# Mutating a nanobody against ribonuclease VapC

The starting design was a 119-residue nanobody whose three CDR loops lay across a mostly helical face of ribonuclease VapC from Actinomycetes. All structures and binding outcomes here were computed, and nothing was measured.

Target sequence: MIYLLDTSGLVRLLRDPKLQSAWHDAIDAGAIASCYVQRTEFLYNARNRREYDEIAEMFSDLYPDAAVPKNAGRWVSAVQHRMAQAGEHRRASAVHLVIAATAAHHGLTVLHDDADYSTVARHASDLNEHNIHDVV

Starting nanobody: EVQLVESGGGLVQPGRSLTLSCAASGFTSNINFMGWYRQAPGKQRELVAAIVLIYEVYADSVKGRFTISRDNAKNSIYLQMNSLRPEDTALYYCARLPYGSFGQPAGYWGQGTQVTVSS

Backbone model:
């Protein structure tokens, strides 16, 4: 695993055939992980049981689990505090910070289309982030 | 047994319209991940349009001219093709798109319906 998926990145993969083609090998190799907080956030939008089950199967088949660390709250609090000292704490949601903490813990790079992750990374030297449009 | 049945193809003049239909049968179908592909002679199969959950996706060559839609009650998807051009001539296939995998649709394909646009 190399990357940890944010919902903003997933939406791009679902909507942009050229972008999905560029990330195809990484998806097939299982290099893009997901954590339960991001999956729960996305699954909230399912309109019925059939859609819910198909989305859950997508995560199971394509985006291997990365466990949210037991100590994520400590990392989140420390980073949010540093962001507040710079007047920037409102730039990242609770979900952003938990995803970032999970990525930092596992040495994964957050894969996103949300500039707020670059804001978080300015306050967390152990966090790497990558805009999904910058294909590798 | 799973079946996808395309219909609505034909011979039309440039600038005219056609509507393609794809009915899914033989299983509880999820039409949240389905699309239309086309293959011209000597060319590779290419994506035309797809439904991915609440999103509609189009190839650049058909944006503004084609519209994909669905009818969940009939377990069907449709492709409205307006302002048809000779380069739209192809065999059009309905396919299931596992999890929005546009480049390699796995699972089930229909038999295809021919669209020919010529004078």
């Amino acid at each position: 695993m190399i990357y940890l998926l944010d919902t903003s990145g997933l939406v791009r993969l679902l909507r942009d055939p050229k972008l999905q083609s560029a990330w195809h090998d990484a998806i097939d190799a299982g290099a893009i992980a997901s954590c339960y907080v991001q999956r729960t956030e996305f699954l909230y939008n399912a309109r019925n049981r059939r859609e819910y089950d198909e989305i859950a199967e997508m995560f199971s088949d394509l985006y291997p689990d990365a466990a949210v660390p037991k100590n994520a709250g400590r990392w989140v609090s420390a980073v949010q505090h540093r962001m507040a000292q710079a007047g920037e704490h409102r730039r990242a949601s609770a979900v952003h910070l938990v995803i970032a903490a999970t990525a930092a813990h596992h040495g994964l790079t957050v894969l996103h289309d949300d500039a707020d992750y670059s804001t978080v990374a300015r306050h967390a030297s152990d966090l790497n982030e990558h805009n999904i449009h910058d294909v590798v | 047994e799973v079946q996808l049945v395309e219909s609505g193809g034909g011979l039309v003049q440039p600038g005219r319209s056609l509507t393609l239909s794809c009915a899914a049968s033989g299983f509880t179908s999820n039409i949240n991940f389905m699309g239309w592909y086309r293959q011209a002679p000597g060319k590779q199969r290419e994506l035309v349009a797809a439904i991915v959950l609440i999103y509609e996706v189009y190839a650049d060559s058909v944006k503004g001219r084609f519209t994909i839609s669905r009818d969940n009650a009939k377990n069907s998807i449709y492709l409205q093709m307006n302002s048809l051009r000779p380069e739209d001539t192809a065999l059009y296939y309905c396919a299931r798109l596992p999890y929005g995998s546009f480049g390699q649709p796995a699972g089930y394909w229909g038999q295809g319906t021919q669209v020919t646009v010529s004078s």

Residues are numbered sequentially along each chain, not by an antibody scheme. In CDR2, V52, Y55 and V57 covered target V11, L14, R15 and P17, while binder L53 rested on target I55. In CDR3, F102 met target L14, P17 and Q20, and binder Y99 reached the helix bearing target E57, M58, D61 and L62. CDR1 added hydrogen bonds to target R50 and E54. Each new design was made from the best so far, the working design, and compared with it.

## V57Y

Once V57Y was in place, the nanobody was predicted to bind about as before. Valine had touched target R15 and P17; tyrosine kept only P17, and elsewhere binder N75 gained a hydrogen bond to target R50. The site apparently had room for a ring without rewarding it, so the starting sequence remained the working design.

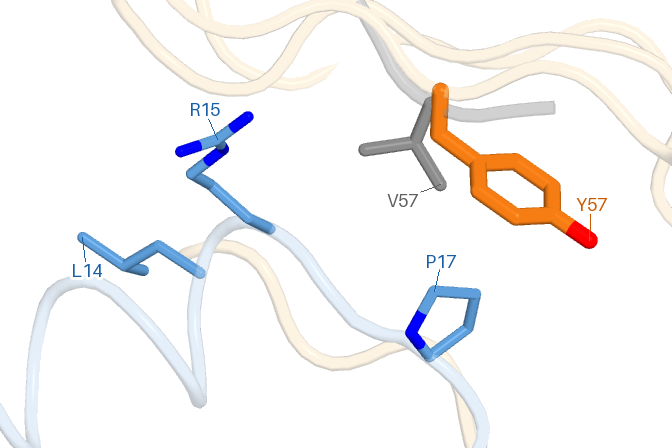
V57Y, with the old side chain in gray, the new one in orange, and target L14, R15 and P17 in blue. Throughout, dashed lines are the polar contacts of just the one model drawn; only those that persist from model to model count as bonds in the text.

## G103Y

As a result of G103Y, predicted affinity was gained. This CDR3 glycine had made no steady contact, whereas tyrosine lay against target Q20 and H24. The ring probably helped by covering helix surface that glycine, with no side chain, could not reach. This became the working design.

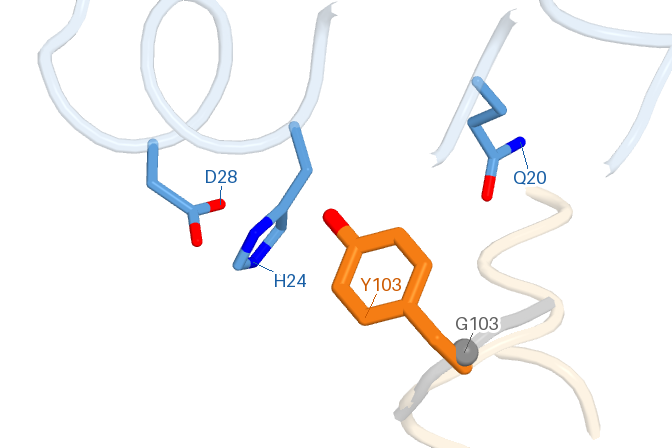
G103Y beside target Q20, H24 and D28.

## L53F+Y55D+Y99S

What L53F+Y55D+Y99S did to predicted binding was reduce it sharply. Binder L53 had nestled against target F42, E51 and I55, binder Y55 against target V11, L14 and R15, and binder Y99 had hydrogen-bonded to target E57 and D61. The variant could not be placed reliably, leaving no new contacts to read. Removing two rings while enlarging the leucine may have spoiled the fit, but no single mutation could be blamed, and none was kept.

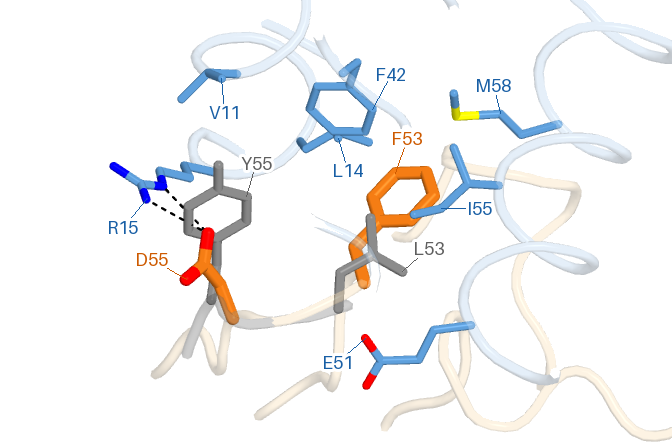
L53F and Y55D among target V11, L14, R15, F42, E51 and I55.

## Y55H+G100A+Y103L

With Y55H+G100A+Y103L, modelled binding went down steeply. Both tyrosines had rested on the target, and the backbone of binder G100 had hydrogen-bonded to target Q20. No dependable binding orientation emerged afterwards. Histidine and leucine offer less surface than tyrosine, and alanine restricts the backbone more than glycine, so any of them could have contributed. The working design stood.

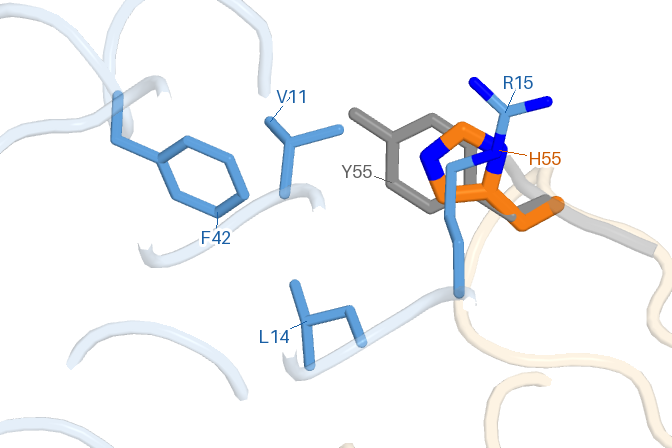
Y55H laid onto the earlier design's pose, with target V11, L14, R15 and F42.

## F33Y

Once F33Y was introduced, the nanobody became a weaker binder in the prediction. This CDR1 phenylalanine had grazed target E54, and tyrosine merely brushed E54 and M58. Meanwhile binder L53 exchanged target F42 for L14 and M58. The added hydroxyl may have shifted the packing, though the contacts gave no clear explanation. F33 stayed.

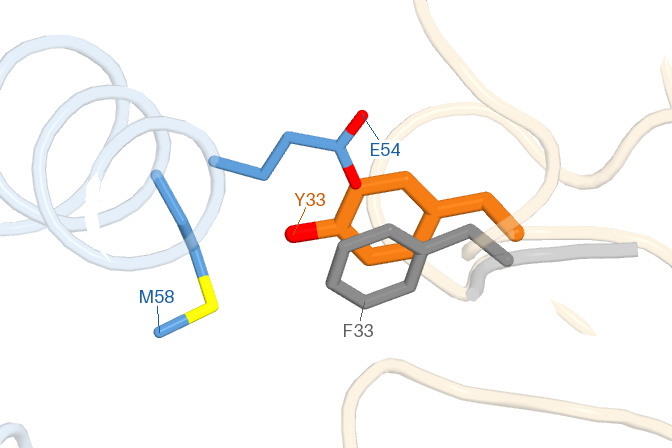
F33Y near target E54 and M58.

## Y55D+F102L+A106K

Carrying Y55D+F102L+A106K, the nanobody was predicted to bind far more loosely. The rings of binder Y55 and F102 had both contacted target L14, while binder A106 had no lasting partner. The new complex was too uncertain to interpret. Stripping aromatic cover from that leucine and adding charges were plausible causes, but they could not be separated, and the design was dropped.

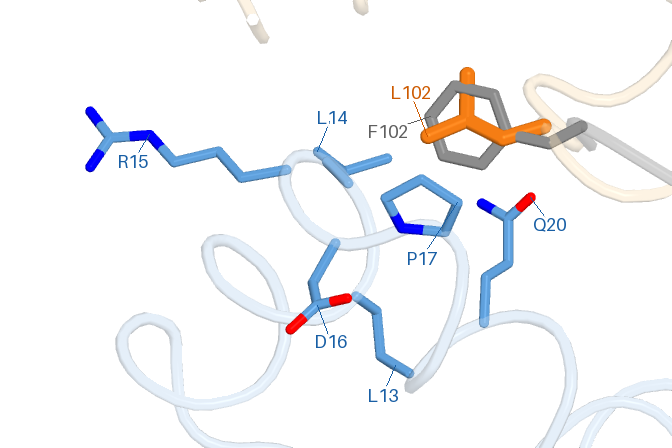
F102L with target L13 through P17 and Q20.

## Y55D+G100S+F102M

As a result of Y55D+G100S+F102M, much of the predicted affinity was lost. Binder Y55 had covered target V11, L14 and R15, and the backbones of binder G100 and F102 had both hydrogen-bonded to target Q20. The variant found no convincing placement. It may have weakened the CDR2 and CDR3 holds on the same region at once, and it was not carried forward.

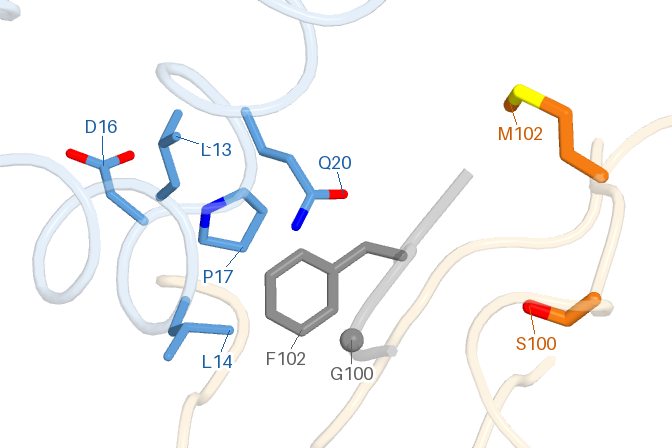
F102M and G100S laid onto the earlier design's pose, near target L14, P17 and Q20.

## V57Q

The effect of V57Q on computed binding was to reduce it greatly. Valine had sat against target R15 and P17, but with glutamine the nanobody could not be positioned with confidence. Since tyrosine had been tolerated, size alone seemed an unlikely cause. More probably, target P17 suited a firm nonpolar surface, which valine or a ring supplies better than a flexible amide. V57 was retained.

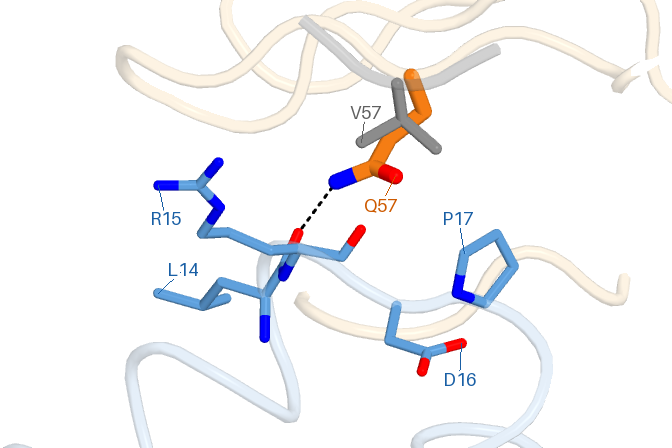
V57Q beside target L14, R15, D16 and P17.

## N32F+Y99G+F102M

When N32F+Y99G+F102M was made, predicted binding went down. Binder position 32 traded a hydrogen bond to target E54 for packing against R50 and E51. Binder G99 lost the tyrosine's hydrogen bonds and only skimmed target L14, M58 and L62. Binder M102 kept target P17 and the backbone bond to Q20 but lost L14, while binder Y103 moved from target Q20 and H24 to P17 and S21. The losses apparently outweighed the new packing, and the working design was unchanged.

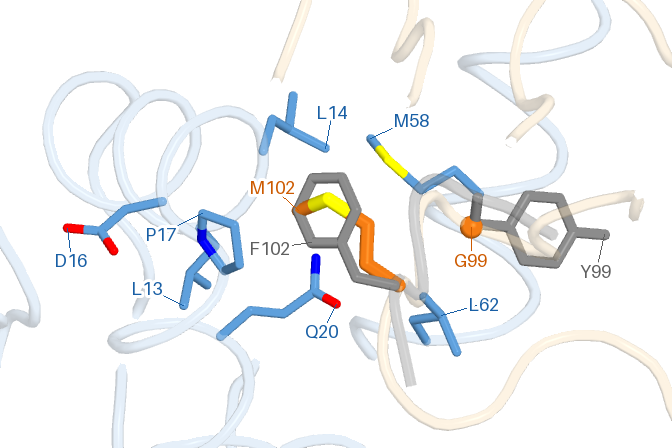
F102M and Y99G with target L14, P17, Q20, M58 and L62.

## F102T

Once F102T was introduced, the nanobody became a weaker predicted binder. Threonine preserved the contact with target P17 and the backbone bond to Q20, but not the ring's packing against L14 and Q20. Binder Y103 and Q104 gained hydrogen bonds to target Q20 and H24, respectively. These seemingly could not repay the lost hydrophobic surface, so F102 stayed.

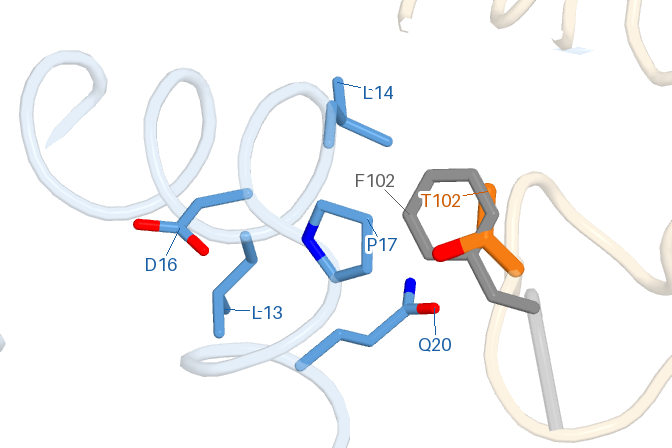
F102T facing target L13, L14, D16, P17 and Q20.

## F102I

With F102I, the nanobody was expected to bind more loosely. Isoleucine still reached target L14 and Q20, but lost P17 and the backbone hydrogen bond, and several other contacts shifted. Threonine had kept P17 and isoleucine L14, which suggested that the broad phenyl ring was valuable for spanning both. The working design kept its phenylalanine.

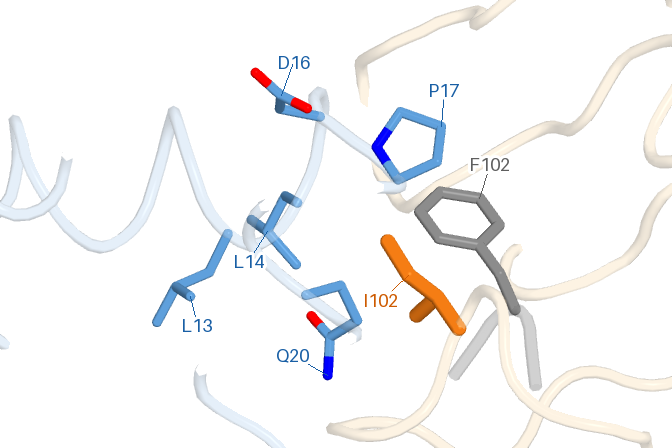
F102I facing target L13, L14, D16, P17 and Q20.

## Y99V

As a result of Y99V, modelled affinity was lost. Tyrosine had stretched along target E57, M58, D61 and L62, hydrogen-bonding to both acids; valine touched only M58. A short side chain without a hydroxyl probably gave up too much of this helix when nothing else compensated. The mutation was set aside.

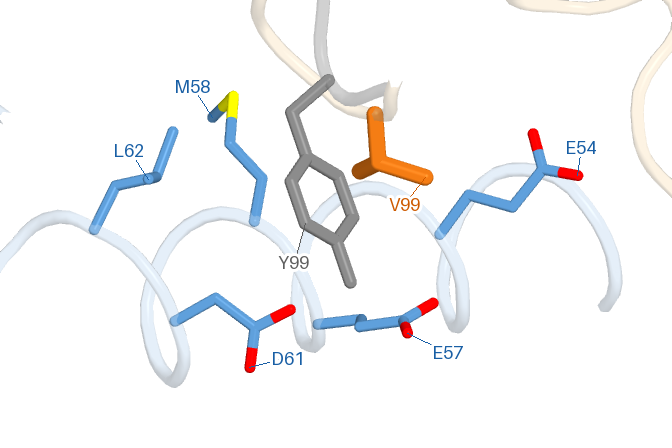
Y99V along target E54, E57, M58, D61 and L62.

## I54M

What I54M did to predicted binding was improve it. This CDR2 isoleucine had leaned on target R47, in a loop, whereas methionine met target N45, in the adjoining helix. The longer, unbranched side chain may have settled more comfortably there, although the exchange of partners did not by itself explain the gain. The working design now carried G103Y+I54M.

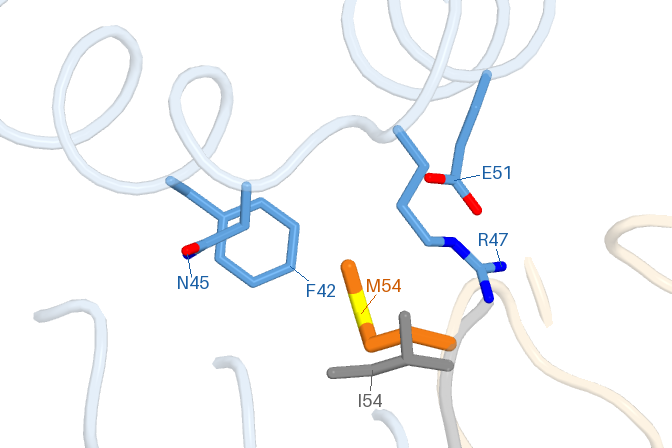
I54M near target F42, N45, R47 and E51.

## V52I+Y99S+Y103G

With V52I+Y99S+Y103G, computed binding fell a long way. Binder I52 touched target L14 as valine had. Binder S99 gave up the tyrosine's packing and its bond to target D61, only grazing D61 and L62. Glycine at binder position 103 removed light contacts with target Q20 and S21, and binder L53 lost target F42. Removing both CDR3 tyrosines was a plausible cause, though V52I could not be cleared. The design was discarded.

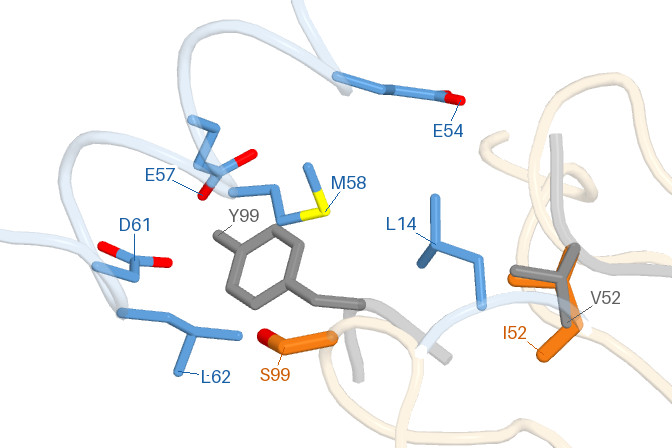
Y99S and V52I with target L14, E57, M58, D61 and L62.

## I31S+Y99S+S101Q

Once I31S+Y99S+S101Q was introduced, the nanobody became a tighter binder in the prediction. Binder S31 brushed target E54, where isoleucine had made no steady contact. Binder S99 let go of target E57 and D61 but sat against M58 and L62, and binder position 101 went from grazing target Q20 to resting on L62. Farther along, binder Y103 settled on target P17 and S21, and binder Q104 hydrogen-bonded to target H24.

CDR3 seemed to have found another way to sit, with Q101 perhaps replacing some of the tyrosine's surface. No mutation could take sole credit, and all three entered the working design.

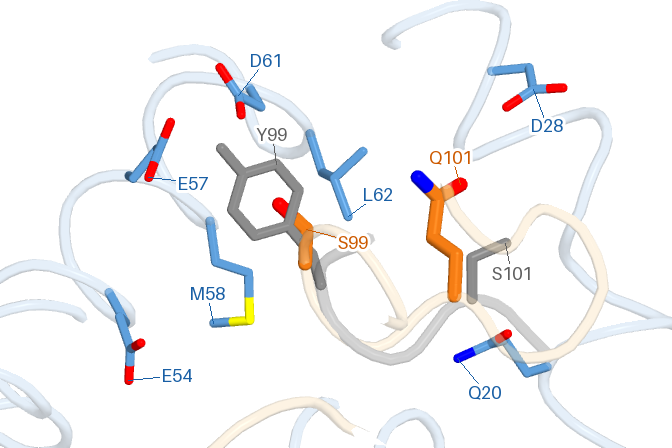
Y99S and S101Q with target Q20, E57, M58, D61 and L62.

## Y55D

With Y55D alone, the nanobody was predicted to bind more loosely. Tyrosine had covered target V11, L14 and R15, whereas aspartate made only a salt bridge to R15. Binder M54 gained contact with target R47, but binder Q104 lost its hold on target H24. Charged groups pay to shed water, and the ion pair was probably worth less than the ring's packing. Y55 was retained.

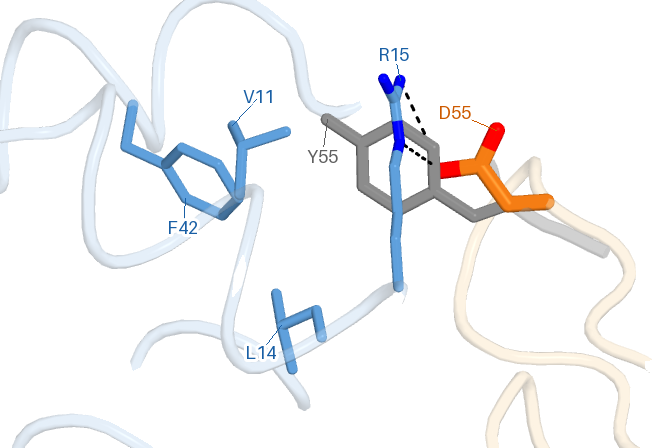
Y55D beside target V11, L14, R15 and F42.

## The resulting design: I31S+I54M+Y99S+S101Q+G103Y

The best design combined G103Y, I54M and I31S+Y99S+S101Q. It was predicted to bind far better than the start, and its interface was modelled with confidence.

Final nanobody: EVQLVESGGGLVQPGRSLTLSCAASGFTSNSNFMGWYRQAPGKQRELVAAIVLMYEVYADSVKGRFTISRDNAKNSIYLQMNSLRPEDTALYYCARLPSGQFYQPAGYWGQGTQVTVSS

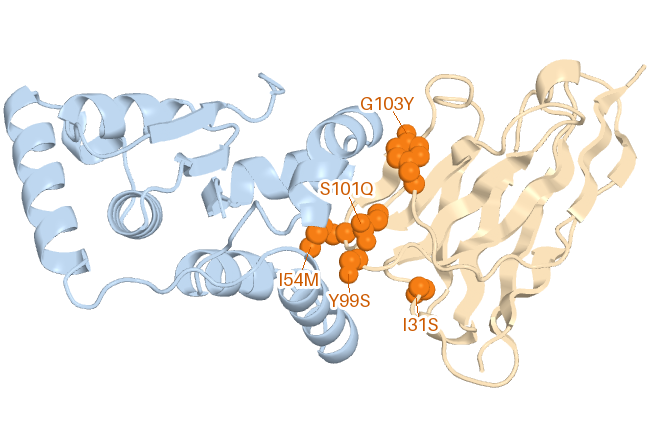
The final complex, with the target in pale blue, the binder in pale orange, and side chains that differ from the start as orange spheres.

## What this target wants from a binder

The predictions favored nonpolar cover over target V11, L14, R15 and P17. In the binder, that meant aromatic rings at 55 and 102, and valine or tyrosine at 57. In the best design, binder L53 also rested on target F42, E51 and I55, while hydrogen bonds joined the backbones of binder G100 and F102 to target Q20, binder N32 to target E54, and binder Q104 to target H24.

Around this core, the predictions preferred methionine to isoleucine at binder position 54, and tyrosine to glycine at 103. Position 99 depended on its company: tyrosine beat valine, yet serine served well alongside S31 and Q101.

The single mutations they disfavored were V57Q above all, then Y55D, F102T, F102I and F33Y. Every design that replaced two of the aromatic residues at binder positions 55, 99, 102 and 103 at once also fared worse. Near target L14, a new salt bridge or extra hydrogen bonds were not predicted to make up for a lost ring.